Side-chain choices in a minibinder for the Clp protease proteolytic subunit

How can a binder cover a patch of nonpolar side chains while accommodating the charged and polar groups around it? This site on the bacterial ATP-dependent Clp protease proteolytic subunit poses that problem for a helical minibinder of 81 residues. All structures and binding changes described here are computed predictions, not laboratory observations.

Target sequence: MPFSTRTGADRTRMGAAMGMEETALLEHRILFLAGEVNAQSANRIISQLLLLDAQDPTTPIDLYINSSGGSVGDGLAIIDTMMCIRAPVSTLCIGQAMSMGARILAAGARGKRFATPNAEIMLHLMQVGLQGDSVDIQINAQRIARQQARMIDMLAQWTGQTPERIREDIDRDFFMTAEEAKAYGLIDEVLEAYDK

Starting binder: SRAEFFEASFSAASEFDSIVAELDADGSGKISYSDFYDLFMEKLREYYGEEISDEEIASAAFYSRMLWLKAMRLLLEAQRQ

Folding the sequences together gives this model.
Amino acid sequence: MPFSTRTGADRTRMGAAMGMEETALLEHRILFLAGEVNAQSANRIISQLLLLDAQDPTTPIDLYINSSGGSVGDGLAIIDTMMCIRAPVSTLCIGQAMSMGARILAAGARGKRFATPNAEIMLHLMQVGLQGDSVDIQINAQRIARQQARMIDMLAQWTGQTPERIREDIDRDFFMTAEEAKAYGLIDEVLEAYDK
Amino acid sequence: SRAEFFEASFSAASEFDSIVAELDADGSGKISYSDFYDLFMEKLREYYGEEISDEEIASAAFYSRMLWLKAMRLLLEAQRQ
Repeated sequence: MPFSTRTGADRTRMGAAMGMEETALLEHRILFLAGEVNAQSANRIISQLLLLDAQDPTTPIDLYINSSGGSVGDGLAIIDTMMCIRAPVSTLCIGQAMSMGARILAAGARGKRFATPNAEIMLHLMQVGLQGDSVDIQINAQRIARQQARMIDMLAQWTGQTPERIREDIDRDFFMTAEEAKAYGLIDEVLEAYDK
Repeated sequence: SRAEFFEASFSAASEFDSIVAELDADGSGKISYSDFYDLFMEKLREYYGEEISDEEIASAAFYSRMLWLKAMRLLLEAQRQ
């Protein structure tokens, strides 16, 4: 549940507070991908990545992720931007990183991909529904097959697993704890960040 | 006074390096969130100078947690060197 769903005045106050917090986090090069990966969230993250890189192309950017995924195309746009800019992007899963969220997590700079101890990470194949006559279905099935092959190859590069093993593992929902994700090569370290 | 609270929060956040250095003075590379939060709030109260509302506390807690996670990443990376 967001921090406020009450009156218009409450939403305006929360919007201003979130805006100031977001600005303050940007001062420390912290970005937060929370919720669905879609055009709005992706374009916001991309714009912030480009701004921070322009300001300082050497100091790492911290991208925090709590996402169940969403649009493949929008997620790939985030990933392409992360790989295009000069500043290294450190990724951290807090809560969950699933589907495209997990791929964004794994696309972080080598040695700079993390998860908190109770994080849940999941990968699966692209899920699509196809409609139209037999020609339309064939065209889209071929497009999707090529895109999935590319994403499997990217995961192989990021994890060190073979494309064949990745294809077998993610044939169904492939859930991992933070430690299992580290062993698989999706992240580099589990961040021991809890209050005692 | 909301603008003053946000300015105070920026000022407290600007002390990030000193907060981390103070809390990791023993070089262990580990900082509890409670200690980070307490020191961050101490700095915030010094800058703000007024009572902090429950809504303002929630905002500060969120912000302090995000900064603390960054501190823990930086300390972990320093240990791996």

Each variant is made from, and compared with, the template, meaning the best design so far. Substitutions are always in the binder.

What is the expected effect of K70Y/R73G on binding? It is expected to diminish binding greatly. In helix 3, K70 hydrogen-bonds to the backbone of target H28 and lies against target I30, while R73 forms a salt bridge with target D62 and touches target S90 and F114. The variant cannot be placed reliably on the target. Losing these polar links is a plausible cause, though the pair does not separate their contributions.

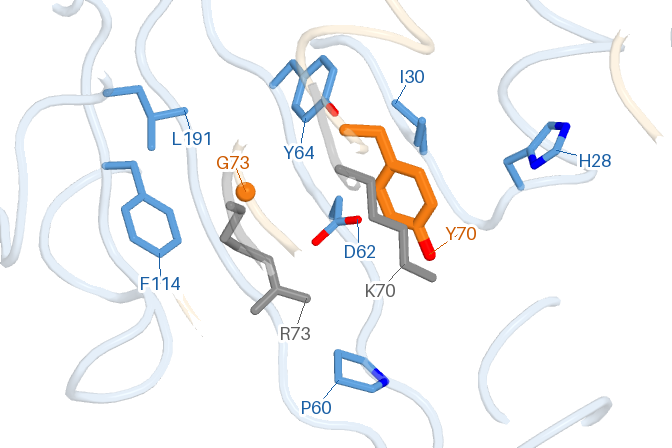
K70Y/R73G near target H28, I30, D62, Y64 and F114, with old side chains gray, new ones orange and target residues blue. Each close-up shows one of several predicted models, with close polar atoms joined by dashes; the text counts only contacts that most of the models share.

Is it true that F10H would impair recognition of the target? No, predicted recognition stays about the same, and the template keeps F10. Histidine preserves this helix 1 position's packing against target T23 and A24 and adds a hydrogen bond to target E27. The cost of stripping water from polar groups may offset that bond.

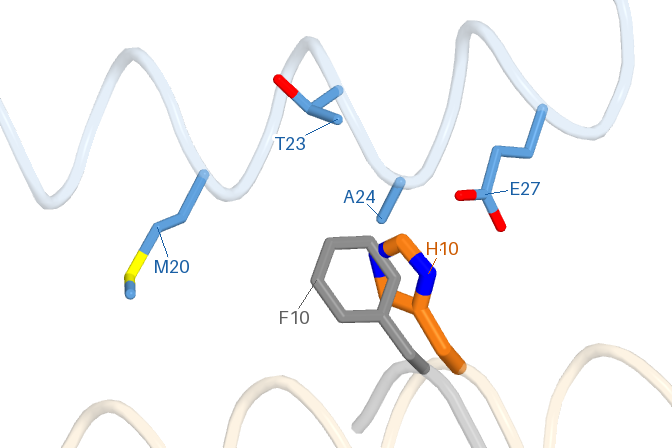
F10H beside target M20, T23, A24 and E27.

What consequence does F16Y/K70L have for binding? Predicted binding becomes weaker. F16, in helix 1, rests against target H28, which tyrosine only grazes. Leucine at 70 retains the contact with target I30 and the main-chain hydrogen bond to target Y64, but its side chain cannot bond to the H28 backbone. Both substitutions loosen the hold on that histidine, so either could be responsible.

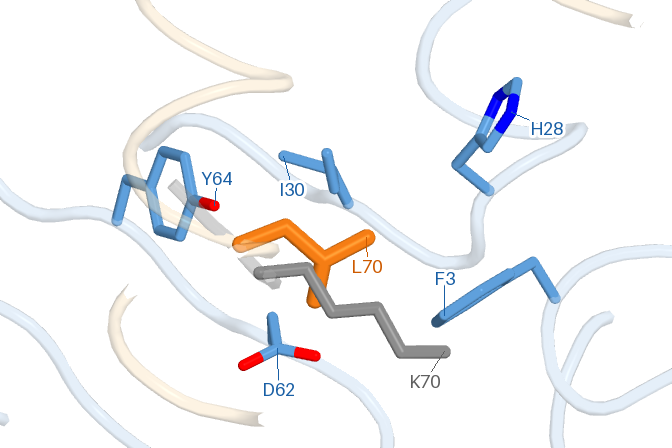
K70L among target H28, I30, D62 and Y64.

How is M66Y expected to affect binding? It is expected to diminish it. M66, in helix 3, nestles against target L25, Y64 and I94. Tyrosine keeps these partners and also reaches target F32, so the contacts alone do not explain the decline. Flexible methionine may suit this nonpolar patch better than a rigid ring bearing a hydroxyl.

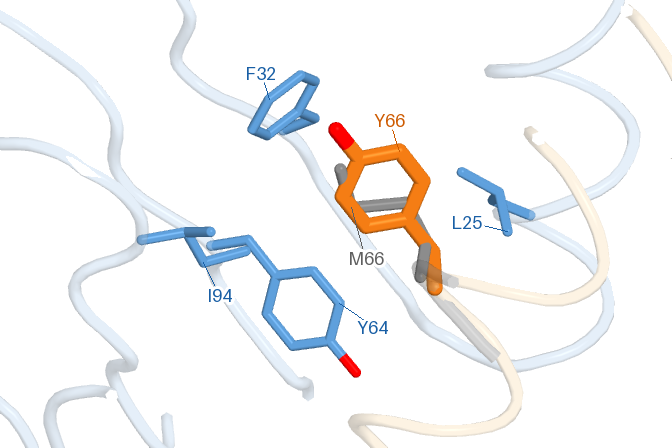
M66Y with target L25, F32, Y64 and I94.

Would F62V impair recognition? Yes, recognition is predicted to suffer. The F62 ring extends from helix 3 to target L25 and F32, whereas valine makes no lasting contact. It is probably too short to cover these hydrophobic residues.

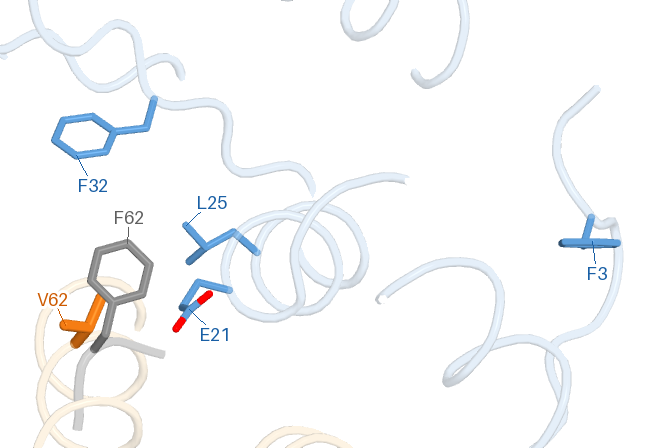
F62V near target E21, L25 and F32.

What does K70V do to binding? Modelled binding becomes much weaker, and no dependable bound arrangement emerges. Valine lacks the reach and the amino group that let lysine bond to the backbone of target H28. Its branching near the main chain may also destabilize helix 3.

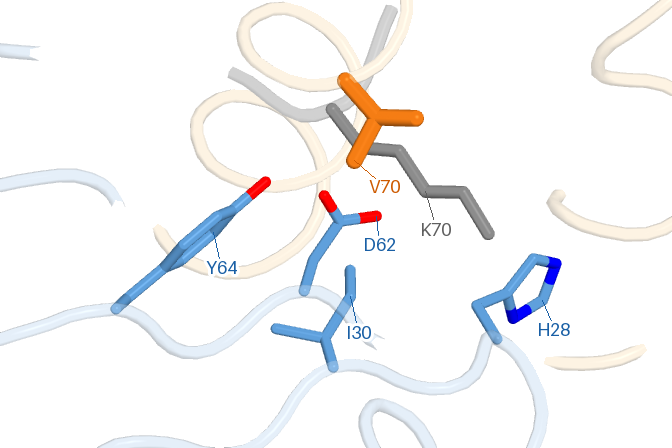
K70V near target H28, I30, D62 and Y64.

What effect is expected from Y63V? It is expected to enhance binding, and this variant becomes the template. Tyrosine in helix 3 lies against target A24 and L25. Valine instead meets target E21, and binder S59 and F62 gain packing against that same glutamate. The smaller side chain may let this stretch of helix settle closer.

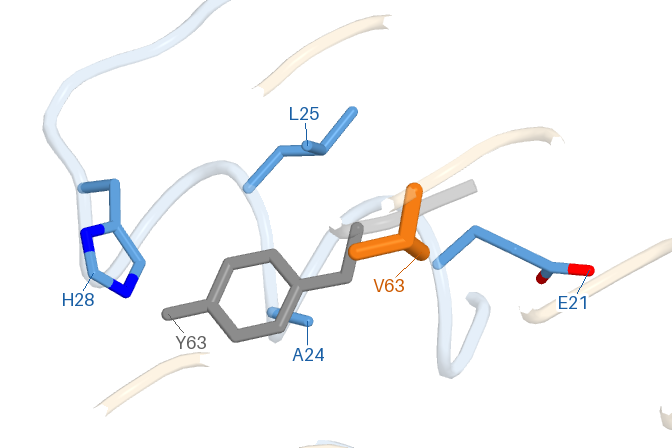
Y63V alongside target E21, A24, L25 and H28.

Is it true that L67K would impair recognition? Yes, the predicted impairment is large. Lysine, like leucine, touches target H28 from helix 3, but the binder shifts. Its F10 loses target A24 and E27, and its A13 backbone no longer hydrogen-bonds to target H28. A charge seems poorly tolerated here, with effects that spread to helix 1.

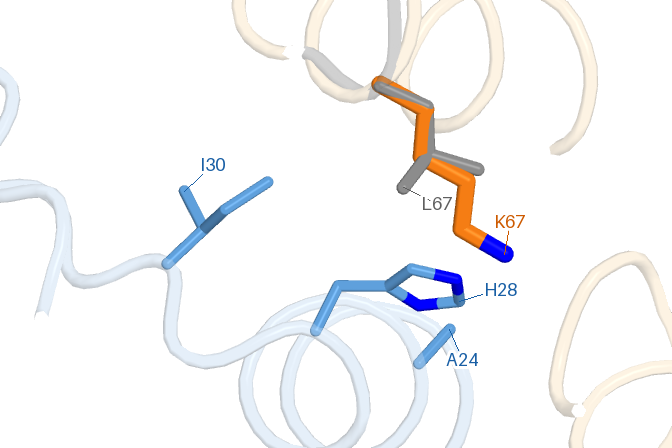
L67K with target A24, H28 and I30.

What consequence does K70T have? Predicted binding becomes much weaker, leaving the binder's placement uncertain. Threonine has a hydroxyl, but is probably too short to replace lysine's bond to the backbone of target H28 or its packing along target I30. Polarity alone appears insufficient.

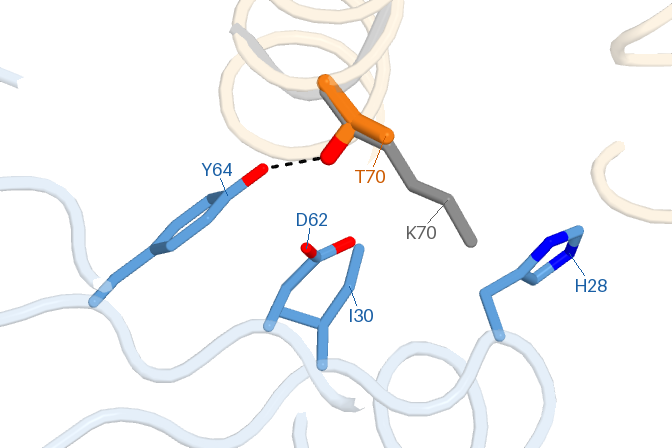
K70T near target H28, I30, D62 and Y64.

What is the expected effect of F10L? It is expected to enhance binding, and it joins Y63V in the template. Leucine keeps target T23 and A24 and exchanges target E27 for R11. Binder F6 gains target G19, and binder S9 and V63 gain target M20, although binder R80 loses target E189. A compact nonpolar residue may seat helix 1 better against the target's helical region.

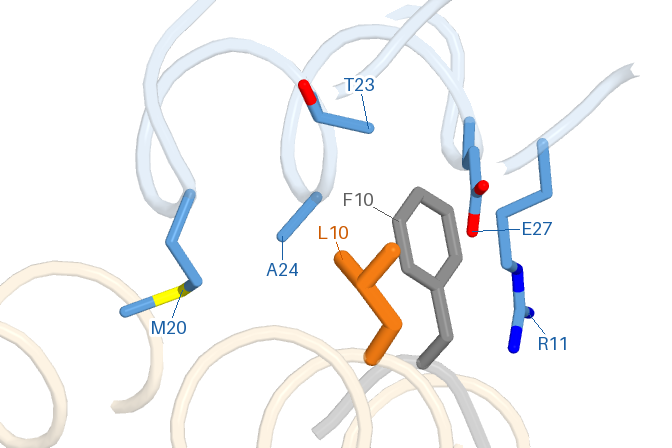
F10L among target R11, M20, T23, A24 and E27.

Would L10E impair recognition? Yes, modelled recognition declines. Glutamate holds on to target A24 alone and forms no salt bridge with target R11. The contacts just gained by binder F6, S9 and V63 disappear, suggesting that leucine's packing supports its neighbours.

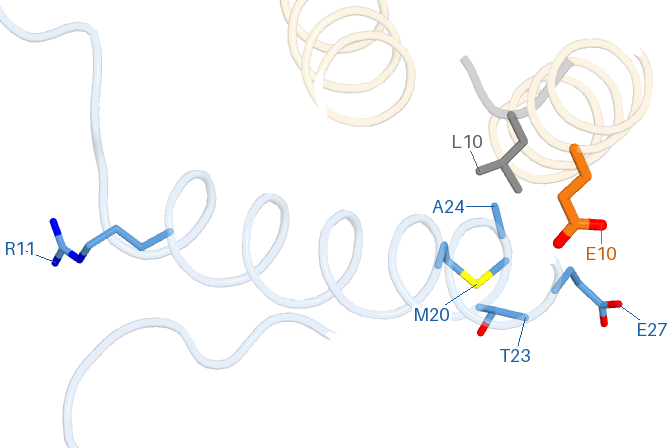
L10E among target R11, M20, T23, A24 and E27.

What does S9W do to binding? Computed binding becomes weaker. Serine in helix 1 touches target M20, and tryptophan adds target E21, while binder S34 gains a hydrogen bond to target D195. However, binder F6, L10 and V63 lose target G19, T23 and M20, respectively. The bulky ring may wedge the surfaces apart.

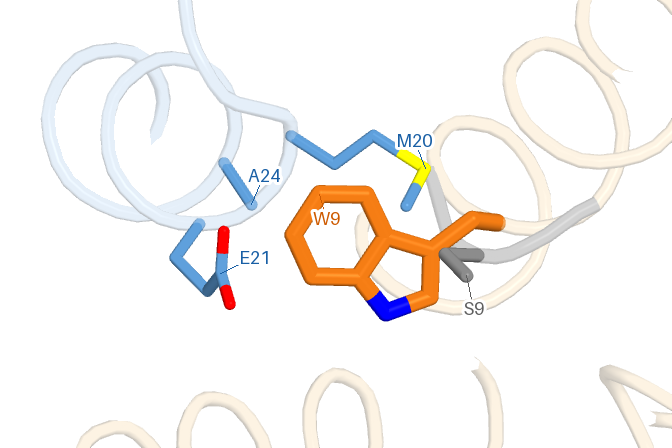
S9W beside target M20, E21 and A24.

How is S18D expected to affect binding? It is expected to have essentially no effect, and it is not carried forward. Neither serine nor aspartate at this helix 1 position engages the target consistently, which probably explains why the charge is tolerated.

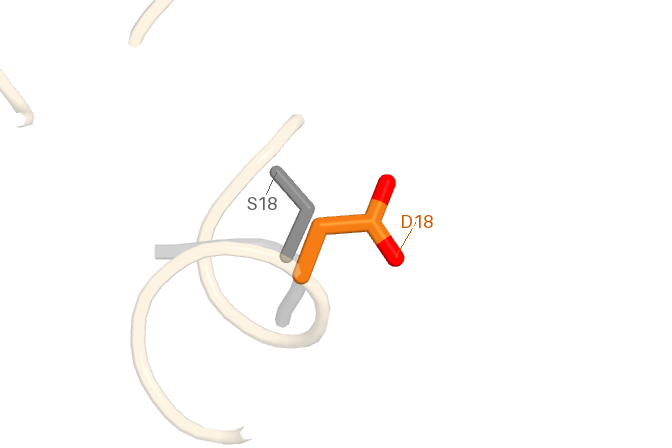
S18D, with no target residue close enough to show.

Is it true that F6S/S32K would impair recognition? No, predicted recognition holds roughly steady, and the template stands. F6, in helix 1, spans target G15, G19, M20 and T23, of which serine keeps only M20. In a binder loop, S32 skims target Y194, whereas lysine lies against target D195. A loss and a gain may cancel, or both may matter little.

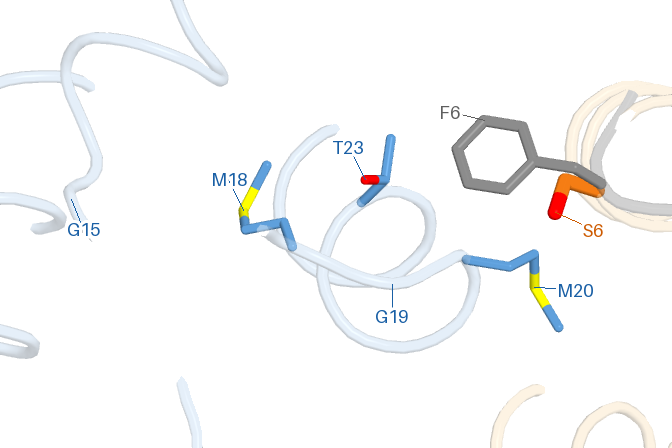
F6S near target G15, G19, M20 and T23.

What consequence does F6W/S59T have? Predicted binding becomes weaker. Tryptophan retains target G19, M20 and T23 but loses G15. Threonine, in helix 3, preserves serine's hydrogen bond to target E21 and adds contact with target M20. Larger side chains may crowd that methionine, but neither substitution can be singled out.

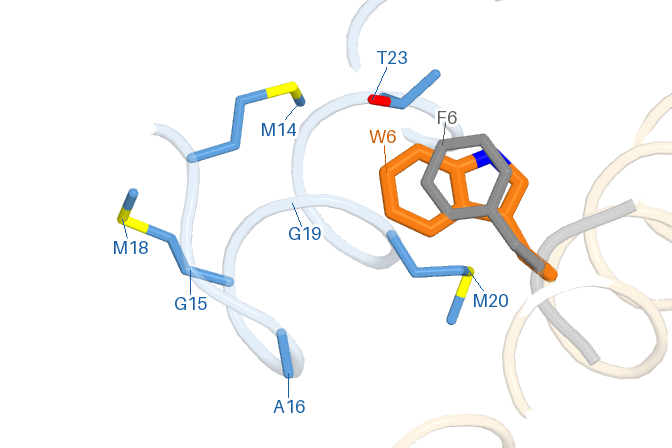
F6W near target G15, G19, M20 and T23.

What effect is expected from Y33E/M72L? The pair is expected to enhance binding, and both substitutions enter the template. M72, in helix 3, only brushes target L191 and E192, while leucine settles against target Y194. Position 33, in helix 2, has no persistent target contact before or after. Packing leucine against an aromatic ring is a plausible benefit, but an indirect contribution from Y33E remains possible.

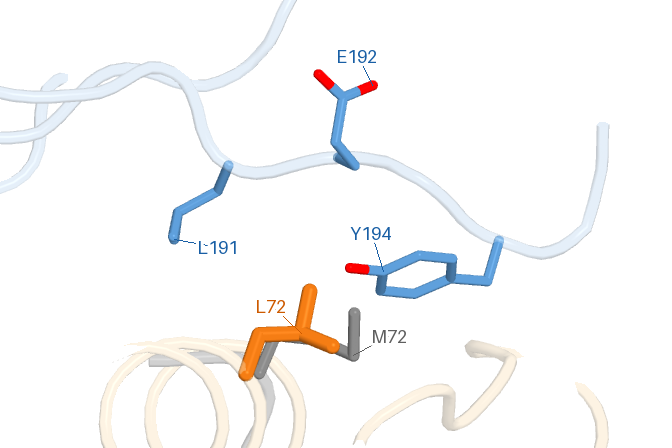
M72L beside target L191, E192 and Y194.

Would S34D impair recognition? No, modelled recognition is about the same, and serine stays. Aspartate at this helix 2 position gives up the hydrogen bond to target D195 without finding another partner. That bond, near the end of the target chain, seems to contribute little.

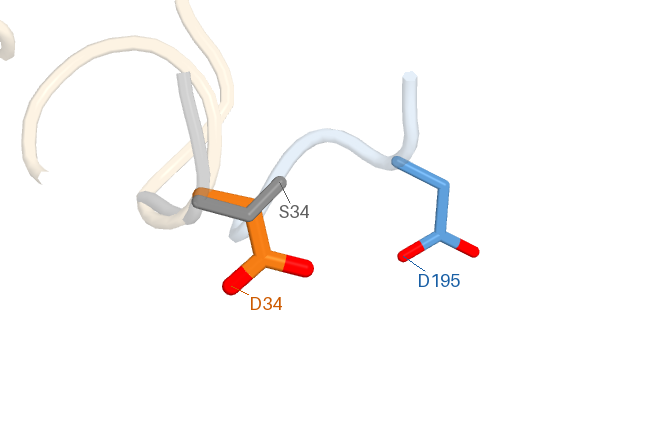
S34D near target D195.

The best design overall carries F10L/Y33E/Y63V/M72L and is predicted to bind far better than the starting binder.

Final binder: SRAEFFEASLSAASEFDSIVAELDADGSGKISESDFYDLFMEKLREYYGEEISDEEIASAAFVSRMLWLKALRLLLEAQRQ

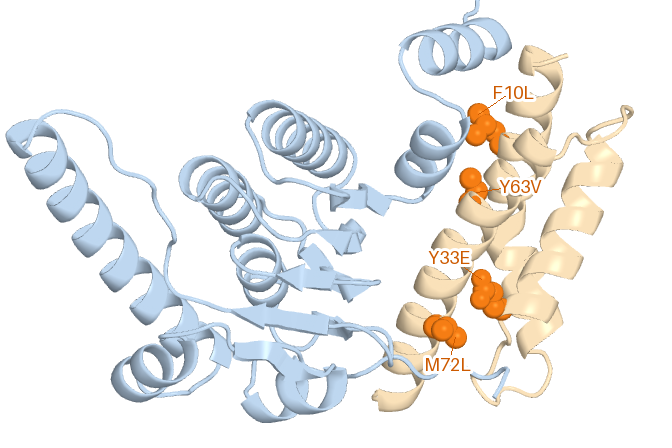
The final complex, with the target pale blue, the binder pale orange and side chains that differ from the start as orange spheres.

The predictions favor an interface carried by binder helix 3, with an aromatic ring at 62, flexible methionine at 66 and leucine at 67, together covering target L25, H28, F32, Y64 and I94. They favor lysine at 70, reaching the backbone of target H28, and a small nonpolar residue at 63. Leucine at 72 and the salt-bridging arginine at 73 belong in this picture, though their support comes only from paired substitutions. In helix 1, they favor leucine at 10 and a small residue at 9, while binder positions 18 and 34 tolerate aspartate. The choices to avoid are shortening 62 or 70, lysine at 67, glutamate at 10, and large rings at 9, 63 or 66, even where a ring adds contacts.